Student: The target is a Knr4/Smi1-like domain-containing protein from Gammaproteobacteria.

Target sequence: MAFNLTEEQLVHTEVELCARLPHDYRASMKTDNGGEVTTEEDDWELYPIKDNSDRKRLARTCNHIIAETKACFGFGNFPHHALAIASNGLGDQMVFLKESEQFKPEVYVWFHETGEIKLLASSFAKLEKL

Starting binder: GSKKEEREEKRKEYKEFMEYRIEIYELALEIEESLEQGNKKKAKKLMKKLIKLIENMPSDFRRPYFYYMFEEILIIIIEIKKKLQ

The predicted pose of the binder on its target:
């Protein structure tokens, strides 16, 4: 279900976010835009990076990280500097946290019921991507 | 069922909802393309298909977790209806 993503499409997203995405996350999404990742406690569906290169790709990336993050602000306690990159299907979000003009490499979970943030991994590359 | 089985069921439902969401976006984009080409007849036919797809949406997709996507779908319909006027 995943497909290759161009550098151009990644840069479009980074321009919109006004911040650079972590290196290993960018590399993973270029090879496989979407997919699943596994952590010790859960399985996660990755949100894709928006791909507007054609109509089919645009529709298939309607749940891209920018759109899903914007929706997360509706929860009320979602951190303003967080970028949602994956869902466990239960409301919890896998996030990067923004510092200045870049997203830090650490991967966190935001628990929607409590608003708690917990470190999942020191970098995206440490996660098992299926 | 176990807690693990319940979580797997919810993830499966989420994936099913995402397939549905993609189809809605595909139709919406095709309607907009038809209108840009001046093909109002095709756009109206596709709009009927889009409405039927939404009307046939399983009620399970209206749980709070999916609520923001339901609002998104309504916004898409409103914008397309304006263009069909």
């Amino acid at each position: 279900m995943a497909f290759n993503l161009t550098e151009e499409q990644l840069v479009h997203t980074e321009v919109e976010l006004c911040a650079r995405l972590p290196h290993d996350y960018r590399a993973s999404m270029k090879t496989d835009n979407g997919g699943e990742v596994t952590t010790e406690e859960d399985d996660w569906e990755l949100y894709p990076i928006k791909d507007n290169s054609d109509r089919k790709r645009l529709a298939r990336t309607c749940n891209h990280i920018i759109a899903e993050t914007k929706a997360c602000f509706g929860f009320g306690n979602f951190p303003h500097h967080a970028l949602a990159i994956a869902s466990n299907g239960l409301g919890d979000q896998m996030v990067f946290l923004k510092e200045s003009e870049q997203f830090k490499p650490e991967v966190y979970v935001w628990f929607h019921e409590t608003g708690e943030i917990k470190l999942l991994a020191s970098s995206f590359a440490k996660l098992e991507k299926l | 069922g176990s807690k693990k089985e319940e979580r797997e069921e919810k993830r499966k439902e989420y994936k099913e909802f995402m397939e549905y969401r993609i189809e809605i976006y595909e139709l919406a984009l095709e309607i907009e393309e038809s209108l840009e080409q001046g093909n109002k007849k095709k756009a109206k036919k596709l709009m009927k298909k889009l409405i039927k797809l939404i009307e046939n949406m399983p009620s399970d997709f209206r749980r709070p977790y999916f609520y923001y996507m339901f609002e998104e779908i309504l916004i898409i319909i409103i914008e397309i209806k304006k263009k069909l006027q």

Tutor: Every structure and effect here is computed by a prediction model, and none is measured.

Student: With the swaps M18Q/M69I/F70Y in the first trial, would the binder hold the target more firmly?

Tutor: Yes, more firmly, the model predicts, so this becomes the best design so far. M18, in the binder's first helix, rests against target N63, whereas Q18 only grazes N63 and E68. In the third helix, I69 brushes target A71 and Y70 makes no lasting contact. Binder Y65 gains contact with target E68, but binder K15 loses its salt bridge to E36. No single swap can take the credit.

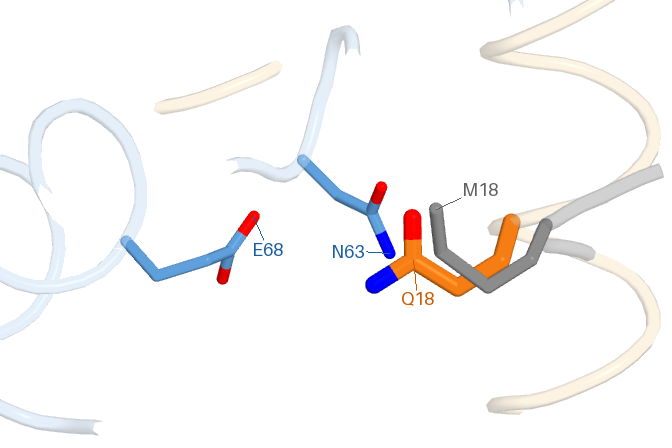
M18Q beside target N63 and E68, with the old side chain gray, the new one orange and target residues blue. Each close-up shows one of several predicted models, with close polar atoms joined by dashes; the text goes by what most predictions agree on, which may be fewer bonds.

Student: Does Y25F cost us anything in binding?

Tutor: Yes, predicted binding drops. Both rings lie against target A59 and C62, while binder Y65 shifts from target E68 to F75. The swap removes only a hydroxyl, so that group seems to matter, though the contacts don't show why.

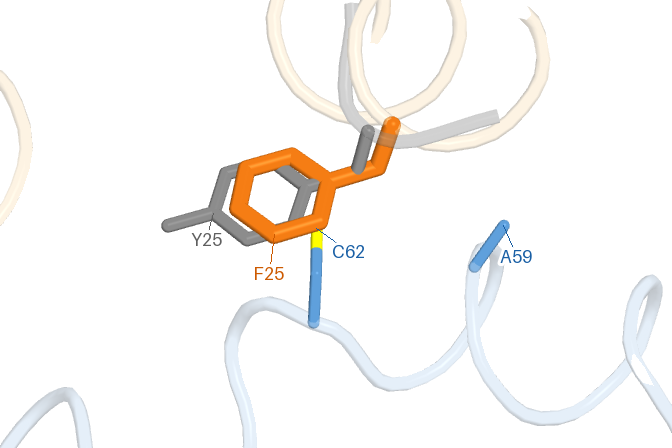
Y25F with target A59 and C62.

Student: Does Q18T/R21T/L29E compromise binding relative to the best design so far?

Tutor: Yes, severely in the prediction, and the model cannot place the binder reliably. Binder R21 normally lies along target C62 and N63 and forms a salt bridge with E68, which threonine cannot do. L29E also puts a charge where leucine nestles against target R55, L58 and A59. Either could be responsible, and Q18T may contribute.

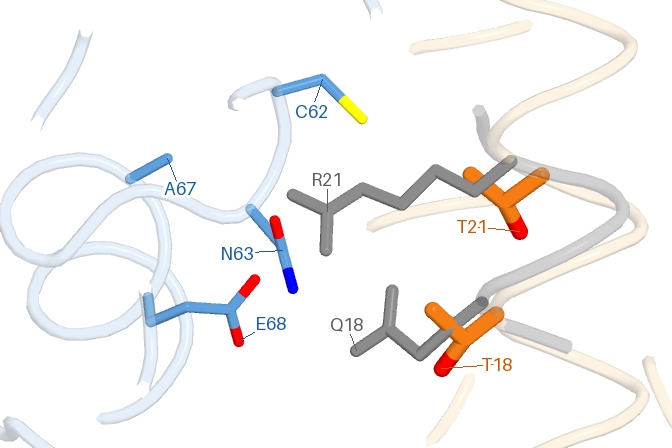
R21T and Q18T laid onto the earlier pose, with target C62, N63, A67 and E68.

Student: Say we build in R11K/I22V/E26D. Gain, loss or no real change?

Tutor: A predicted gain, making this the best design so far. Binder K11 keeps arginine's salt bridge to target D42, its hydrogen bond to the N88 backbone and its contact with L90. V22 touches target R60 more lightly than isoleucine does. D26 still meets target A59 and adds salt bridges to R55 and K56. Those charge pairs may help, but the swaps aren't tested separately.

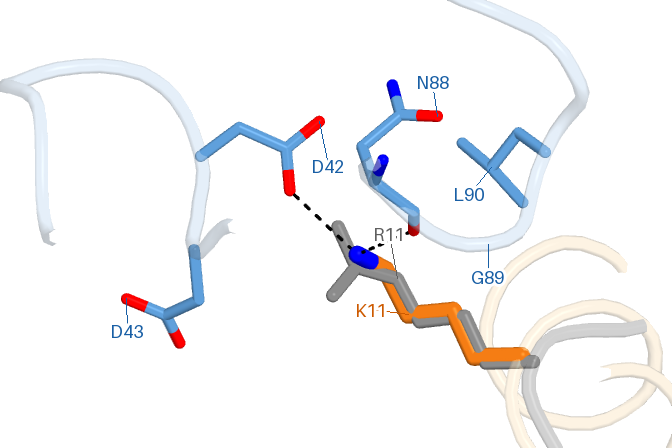
R11K with target D42, D43, N88, G89 and L90.

Student: Is binding preserved, improved or reduced following K15E/R21D/E30Q?

Tutor: Greatly reduced, by the prediction, with no trustworthy pose. Binder K15 sits near target E45, and R21 pairs with target E68. Making both acidic probably turns attraction into repulsion. E30Q also alters a residue touching target R55.

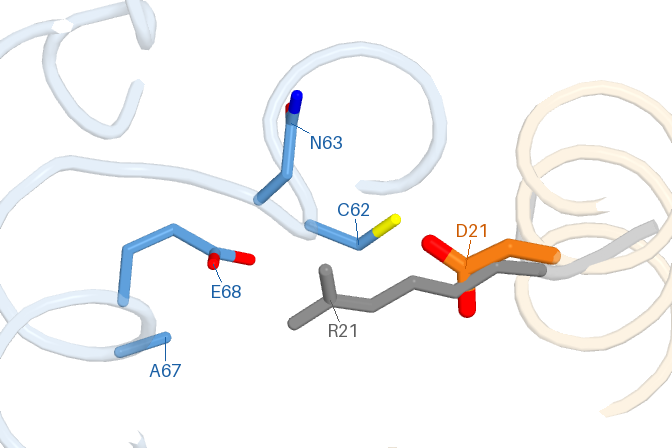
R21D laid onto the earlier pose, with target C62, N63, A67 and E68.

Student: Would R7E/Y65A/Y68P give a firmer hold?

Tutor: No, a weaker one is expected. Binder E7 still touches target L90 but lacks arginine's salt bridge to D42. A65 gives up tyrosine's hydrogen bond to target E68. P68 meets target A71 instead of bonding to the G74 backbone, and proline may strain the third helix. The binder's loop residue R63 also loses its hydrogen bond to the target's G89 backbone.

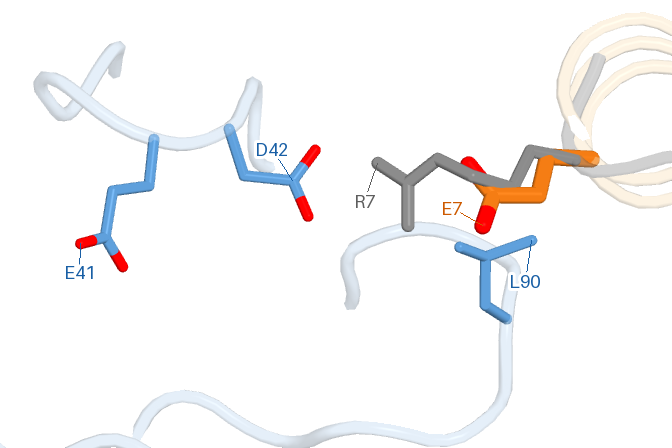
R7E with target E41, D42 and L90.

Student: Is there a cost to K15E/L29M/E30R?

Tutor: Yes, a large predicted loss. Binder M29 covers the same target residues as leucine, R55, L58 and A59. However, E15 loses the light contact with target E45, and R30 no longer touches target R55. Both swaps put like charges near each other, which may matter more than the methionine.

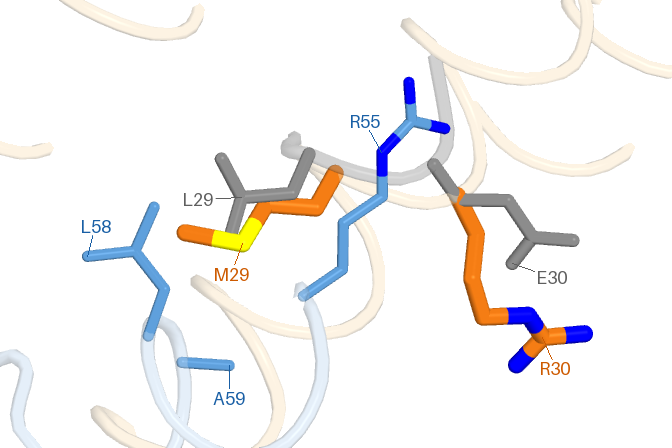
L29M and E30R with target R55, L58 and A59.

Student: Does K11T/L29W/Y68L compromise binding?

Tutor: Yes, heavily, the model suggests. Binder T11 only skims target D43 and N88, losing lysine's salt bridge to D42 and backbone hydrogen bond to N88. A short, neutral side chain seems ill-suited to this acidic loop region. W29 keeps leucine's partners despite its bulk, while L68 touches target A71 and G74 without tyrosine's hydrogen bond.

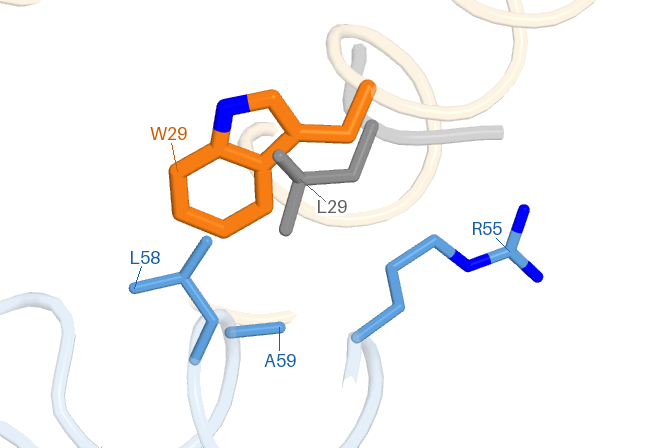
L29W with target R55, L58 and A59.

Student: Suppose we introduce Y25L/E33N/Y65W. Gain, loss or no real change?

Tutor: A large computed loss. Binder L25 still meets target A59 and C62, but N33 gives up glutamate's salt bridge to R55. W65 lies against target L90 and G91 instead of bonding to E68, and binder R63 loses its bond to G89. The new nonpolar contacts apparently don't make up for these changes.

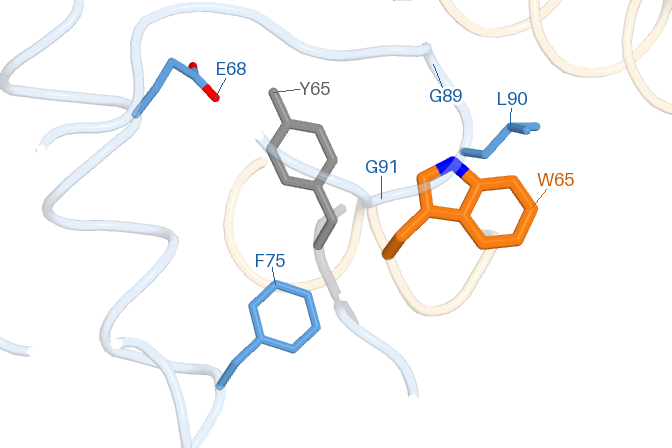
Y65W with target E68, F75, G89, L90 and G91.

Student: Does R7E/E30Q/K48A preserve, improve or reduce binding?

Tutor: Predicted binding is preserved, and the best design so far stays unchanged. Binder E7 again loses the bridge to target D42 while touching L90. Q30 still rests on target R55, and position 48, in the second helix, makes no stable contact either way. So that bridge looks dispensable here, perhaps because binder K11 also pairs with D42.

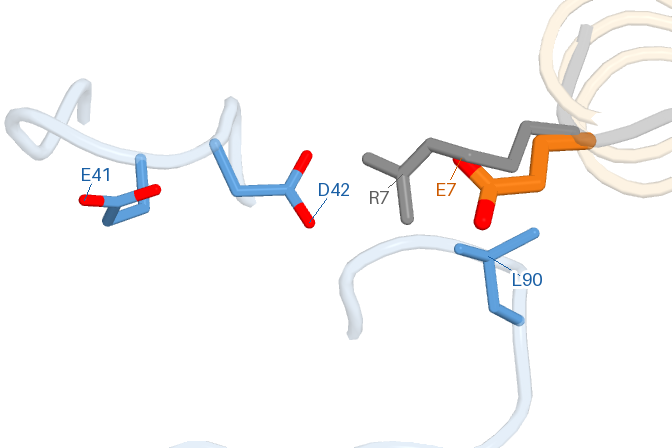
R7E with target E41, D42 and L90.

Student: Would the binder grip more firmly with D26P/L29F/E30L?

Tutor: No, far less firmly in the model. Binder P26 loses the salt bridges to target R55 and K56, and proline can distort a helix because it lacks a backbone NH. F29 keeps target L58 and A59 but loses R55, which L30 still touches. Farther away, binder R63 and Y65 both lose their hydrogen bonds to the target.

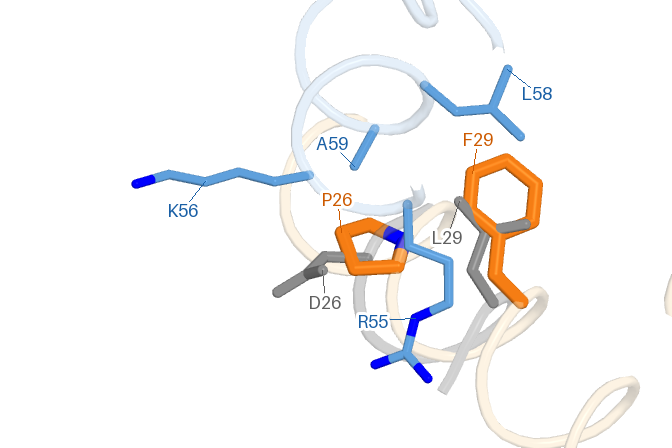
L29F and D26P with target R55, K56, L58 and A59.

Student: Do we lose anything with R7E/E33K/Y68W?

Tutor: Yes, binding is predicted to weaken. Binder K33 loses the salt bridge to target R55, whose charge it now shares. W68 leans on target K70 instead of bonding to G74. E7 lacks the D42 bridge, but that is tolerated in the tenth trial, so the other swaps are likelier causes.

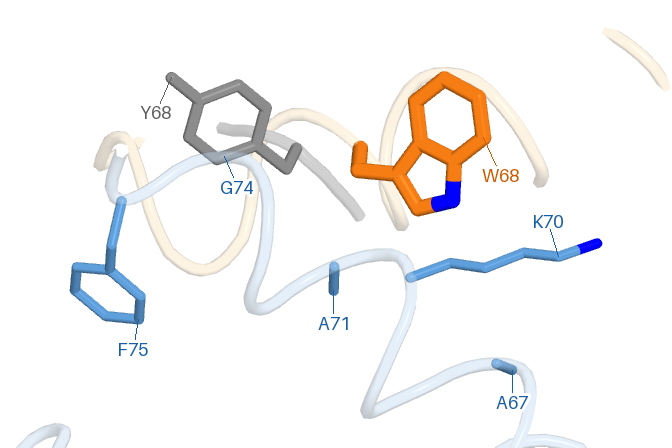
Y68W with target A67, K70, A71, G74 and F75.

Student: Is binding compromised by V22P/Y25T/Y68P?

Tutor: Yes, the prediction is weaker. Binder P22 and T25 keep their predecessors' partners around target A59 and C62, but P68 only brushes A71 and loses the bond to G74. Binder R63 and Y65 lose their hydrogen bonds too. Prolines in two helices may disturb the binder's shape.

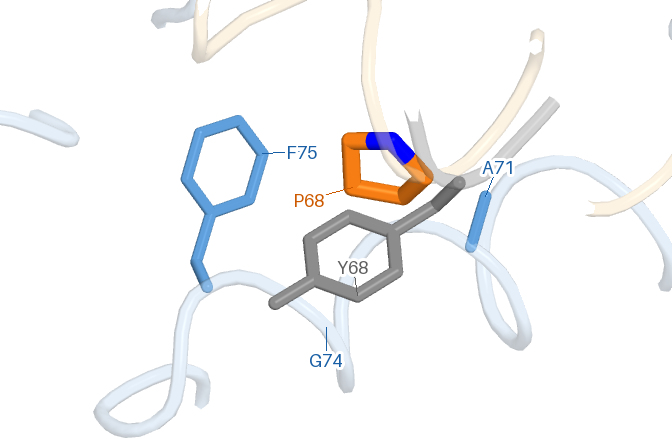
Y68P with target A71, G74 and F75.

Student: Say we make R7Y alone. Gain, loss or no real change?

Tutor: A predicted loss. Binder Y7 keeps contact with target L90 but has no salt bridge to D42. Since glutamate can lose that bridge without apparent cost, the ring itself may fit poorly. Binder R63 also loses its bond to target G89 here, which survives in the tenth trial.

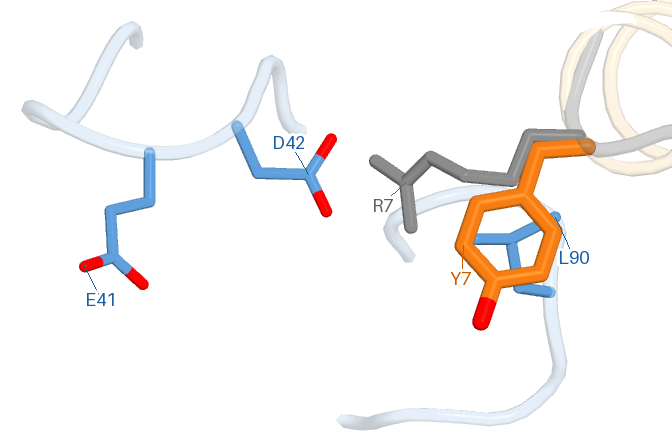
R7Y with target E41, D42 and L90.

Student: Is binding preserved, improved or reduced after K10Q/R21S/Y25V?

Tutor: Sharply reduced in the prediction, and the binder shifts position. Its Q10 still touches target L90, but S21 loses all of arginine's contacts, including the bridge to E68, and V25 keeps A59 but not C62. Binder D26 now pairs with target R60 instead of R55 and K56. The larger side chains at 21 and 25 probably help fix the helix in place.

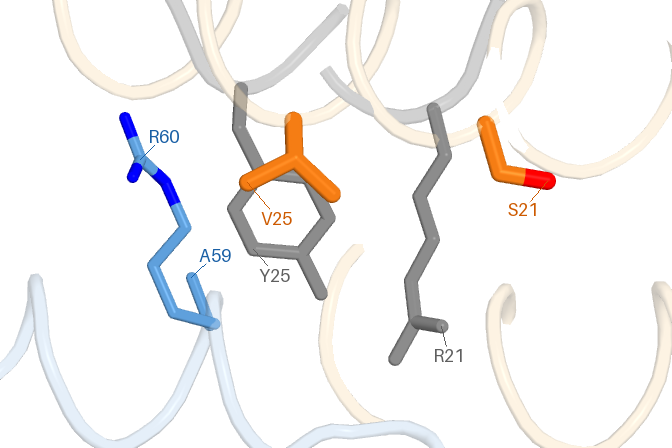
Y25V and R21S with target A59 and R60, the old binder laid onto the new pose.

Student: Would Y14H/K15F/E33T tighten the hold?

Tutor: No, the modelled hold is much weaker. Binder H14 keeps target G89 but loses tyrosine's contact with S87. F15 lies against target E45 with no charge to complement it, and T33 only grazes R55, without a salt bridge. The damage may be spread along the helix.

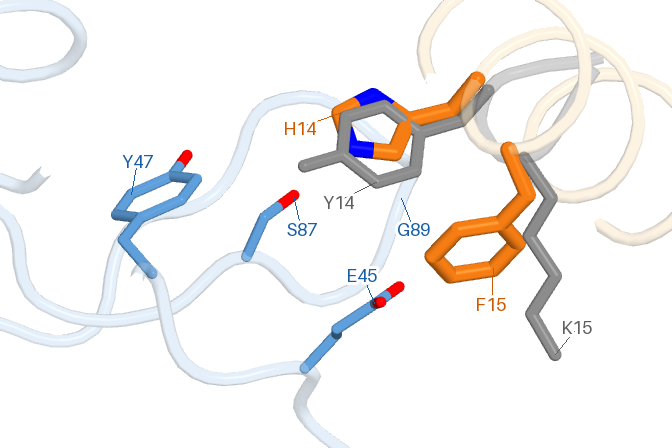
Y14H and K15F with target E45, Y47, S87 and G89.

Student: Does R7L/R21Y/L29Q cost us binding?

Tutor: Yes, a great deal by the prediction, and no dependable pose emerges. Binder L7 and Y21 cannot form arginine's salt bridges to target D42 and E68, and Q29 puts a polar group at leucine's site beside L58 and A59. Bulk at 21 seemingly isn't enough, though the other swaps cloud that reading.

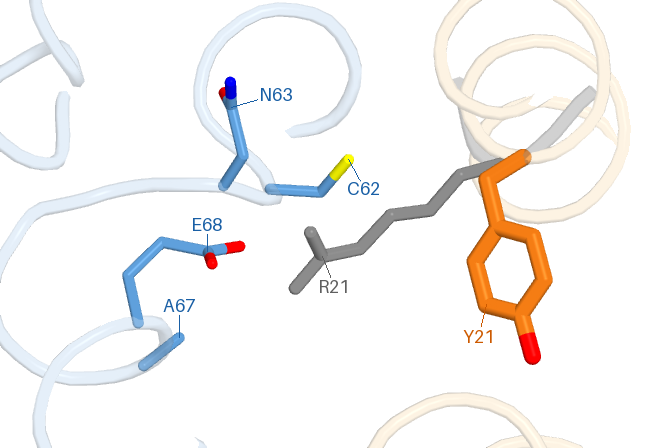
R21Y laid onto the earlier pose, with target C62, N63, A67 and E68.

Student: Does R21E/R63V/Y65D compromise binding?

Tutor: Yes, the computed loss is large. Binder E21 still touches target C62, but now brings a negative charge close to E68, where repulsion is likely. V63 loses the hydrogen bond to target G89, and D65 only skims the surface, without tyrosine's bond to E68.

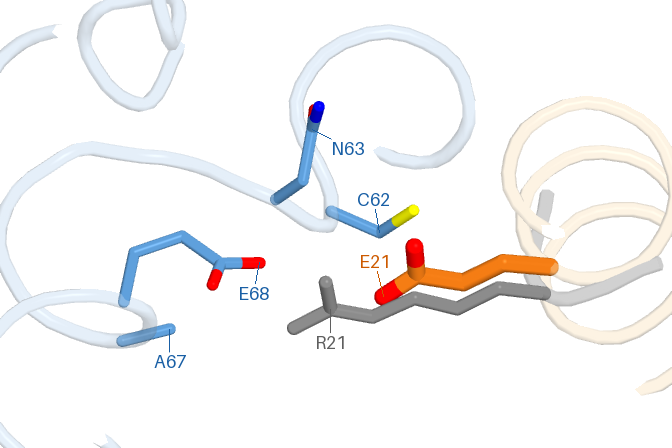
R21E with target C62, N63, A67 and E68.

Student: Say we put in Y68K. Gain, loss or no real change?

Tutor: A predicted gain, and we keep it. Binder Y68 touches target G74 and bonds to its backbone, whereas K68 lies against A71 and F75. Lysine's flexible hydrocarbon stem may suit that nonpolar patch. Leucine and proline also reach A71, but neither reaches F75.

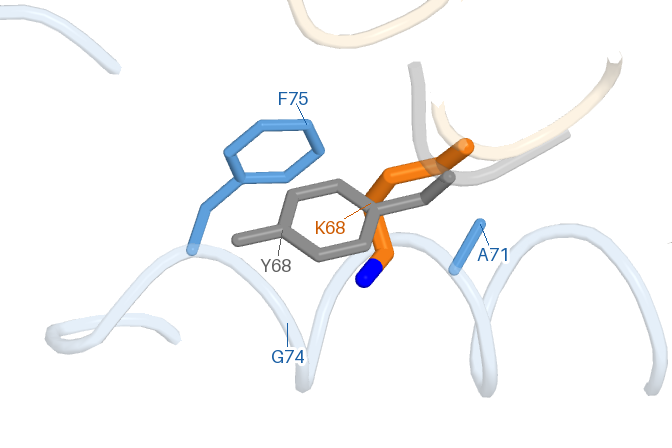
Y68K with target A71, G74 and F75.

Student: Which design is best overall?

Tutor: The one combining M18Q/M69I/F70Y, R11K/I22V/E26D and Y68K, which is predicted to bind far better than the start.

Final binder: GSKKEEREEKKKEYKEFQEYRVEIYDLALEIEESLEQGNKKKAKKLMKKLIKLIENMPSDFRRPYFYKIYEEILIIIIEIKKKLQ

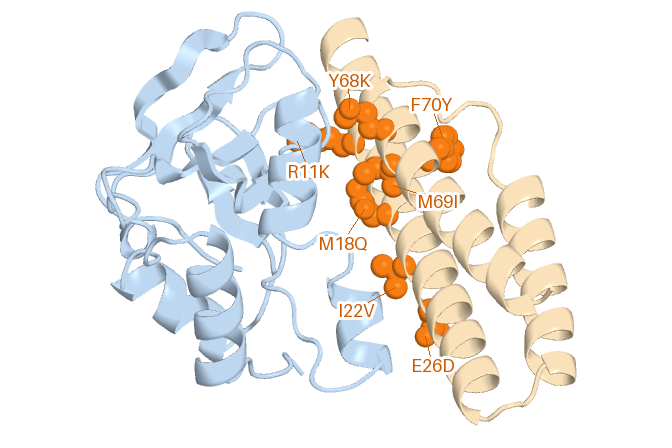
The final complex, target pale blue and binder pale orange, with side chains that differ from the start as orange spheres.

Student: What does this target want from a binder?

Tutor: The predictions favor a first helix with positive side chains facing the target's acids: lysine at 11 for D42 and the N88 backbone, lysine at 15 for E45, and arginine at 21 for E68. Every trial replacing R21 fares far worse, though always alongside other swaps. Binder R7 and K10 cover target L90, and position 7 tolerates glutamate better than tyrosine.

For packing, they favor binder Y14 against target S87 and G89, Y25 against A59 and C62, and L29 against R55, L58 and A59. Acids at binder 26 and 33 seem to suit the basic patch around target R55, although their salt bridges are absent from the final model. Beyond that helix, they favor binder R63 bonding to target G89, Y65 bonding to E68, and K68 against A71 and F75.

They disfavor phenylalanine at binder 25 and, judging from combined swaps, acids at 15 or 21, positive charges at 30 or 33, short side chains at 11 or 21, polar ones at 29, and prolines within the helices.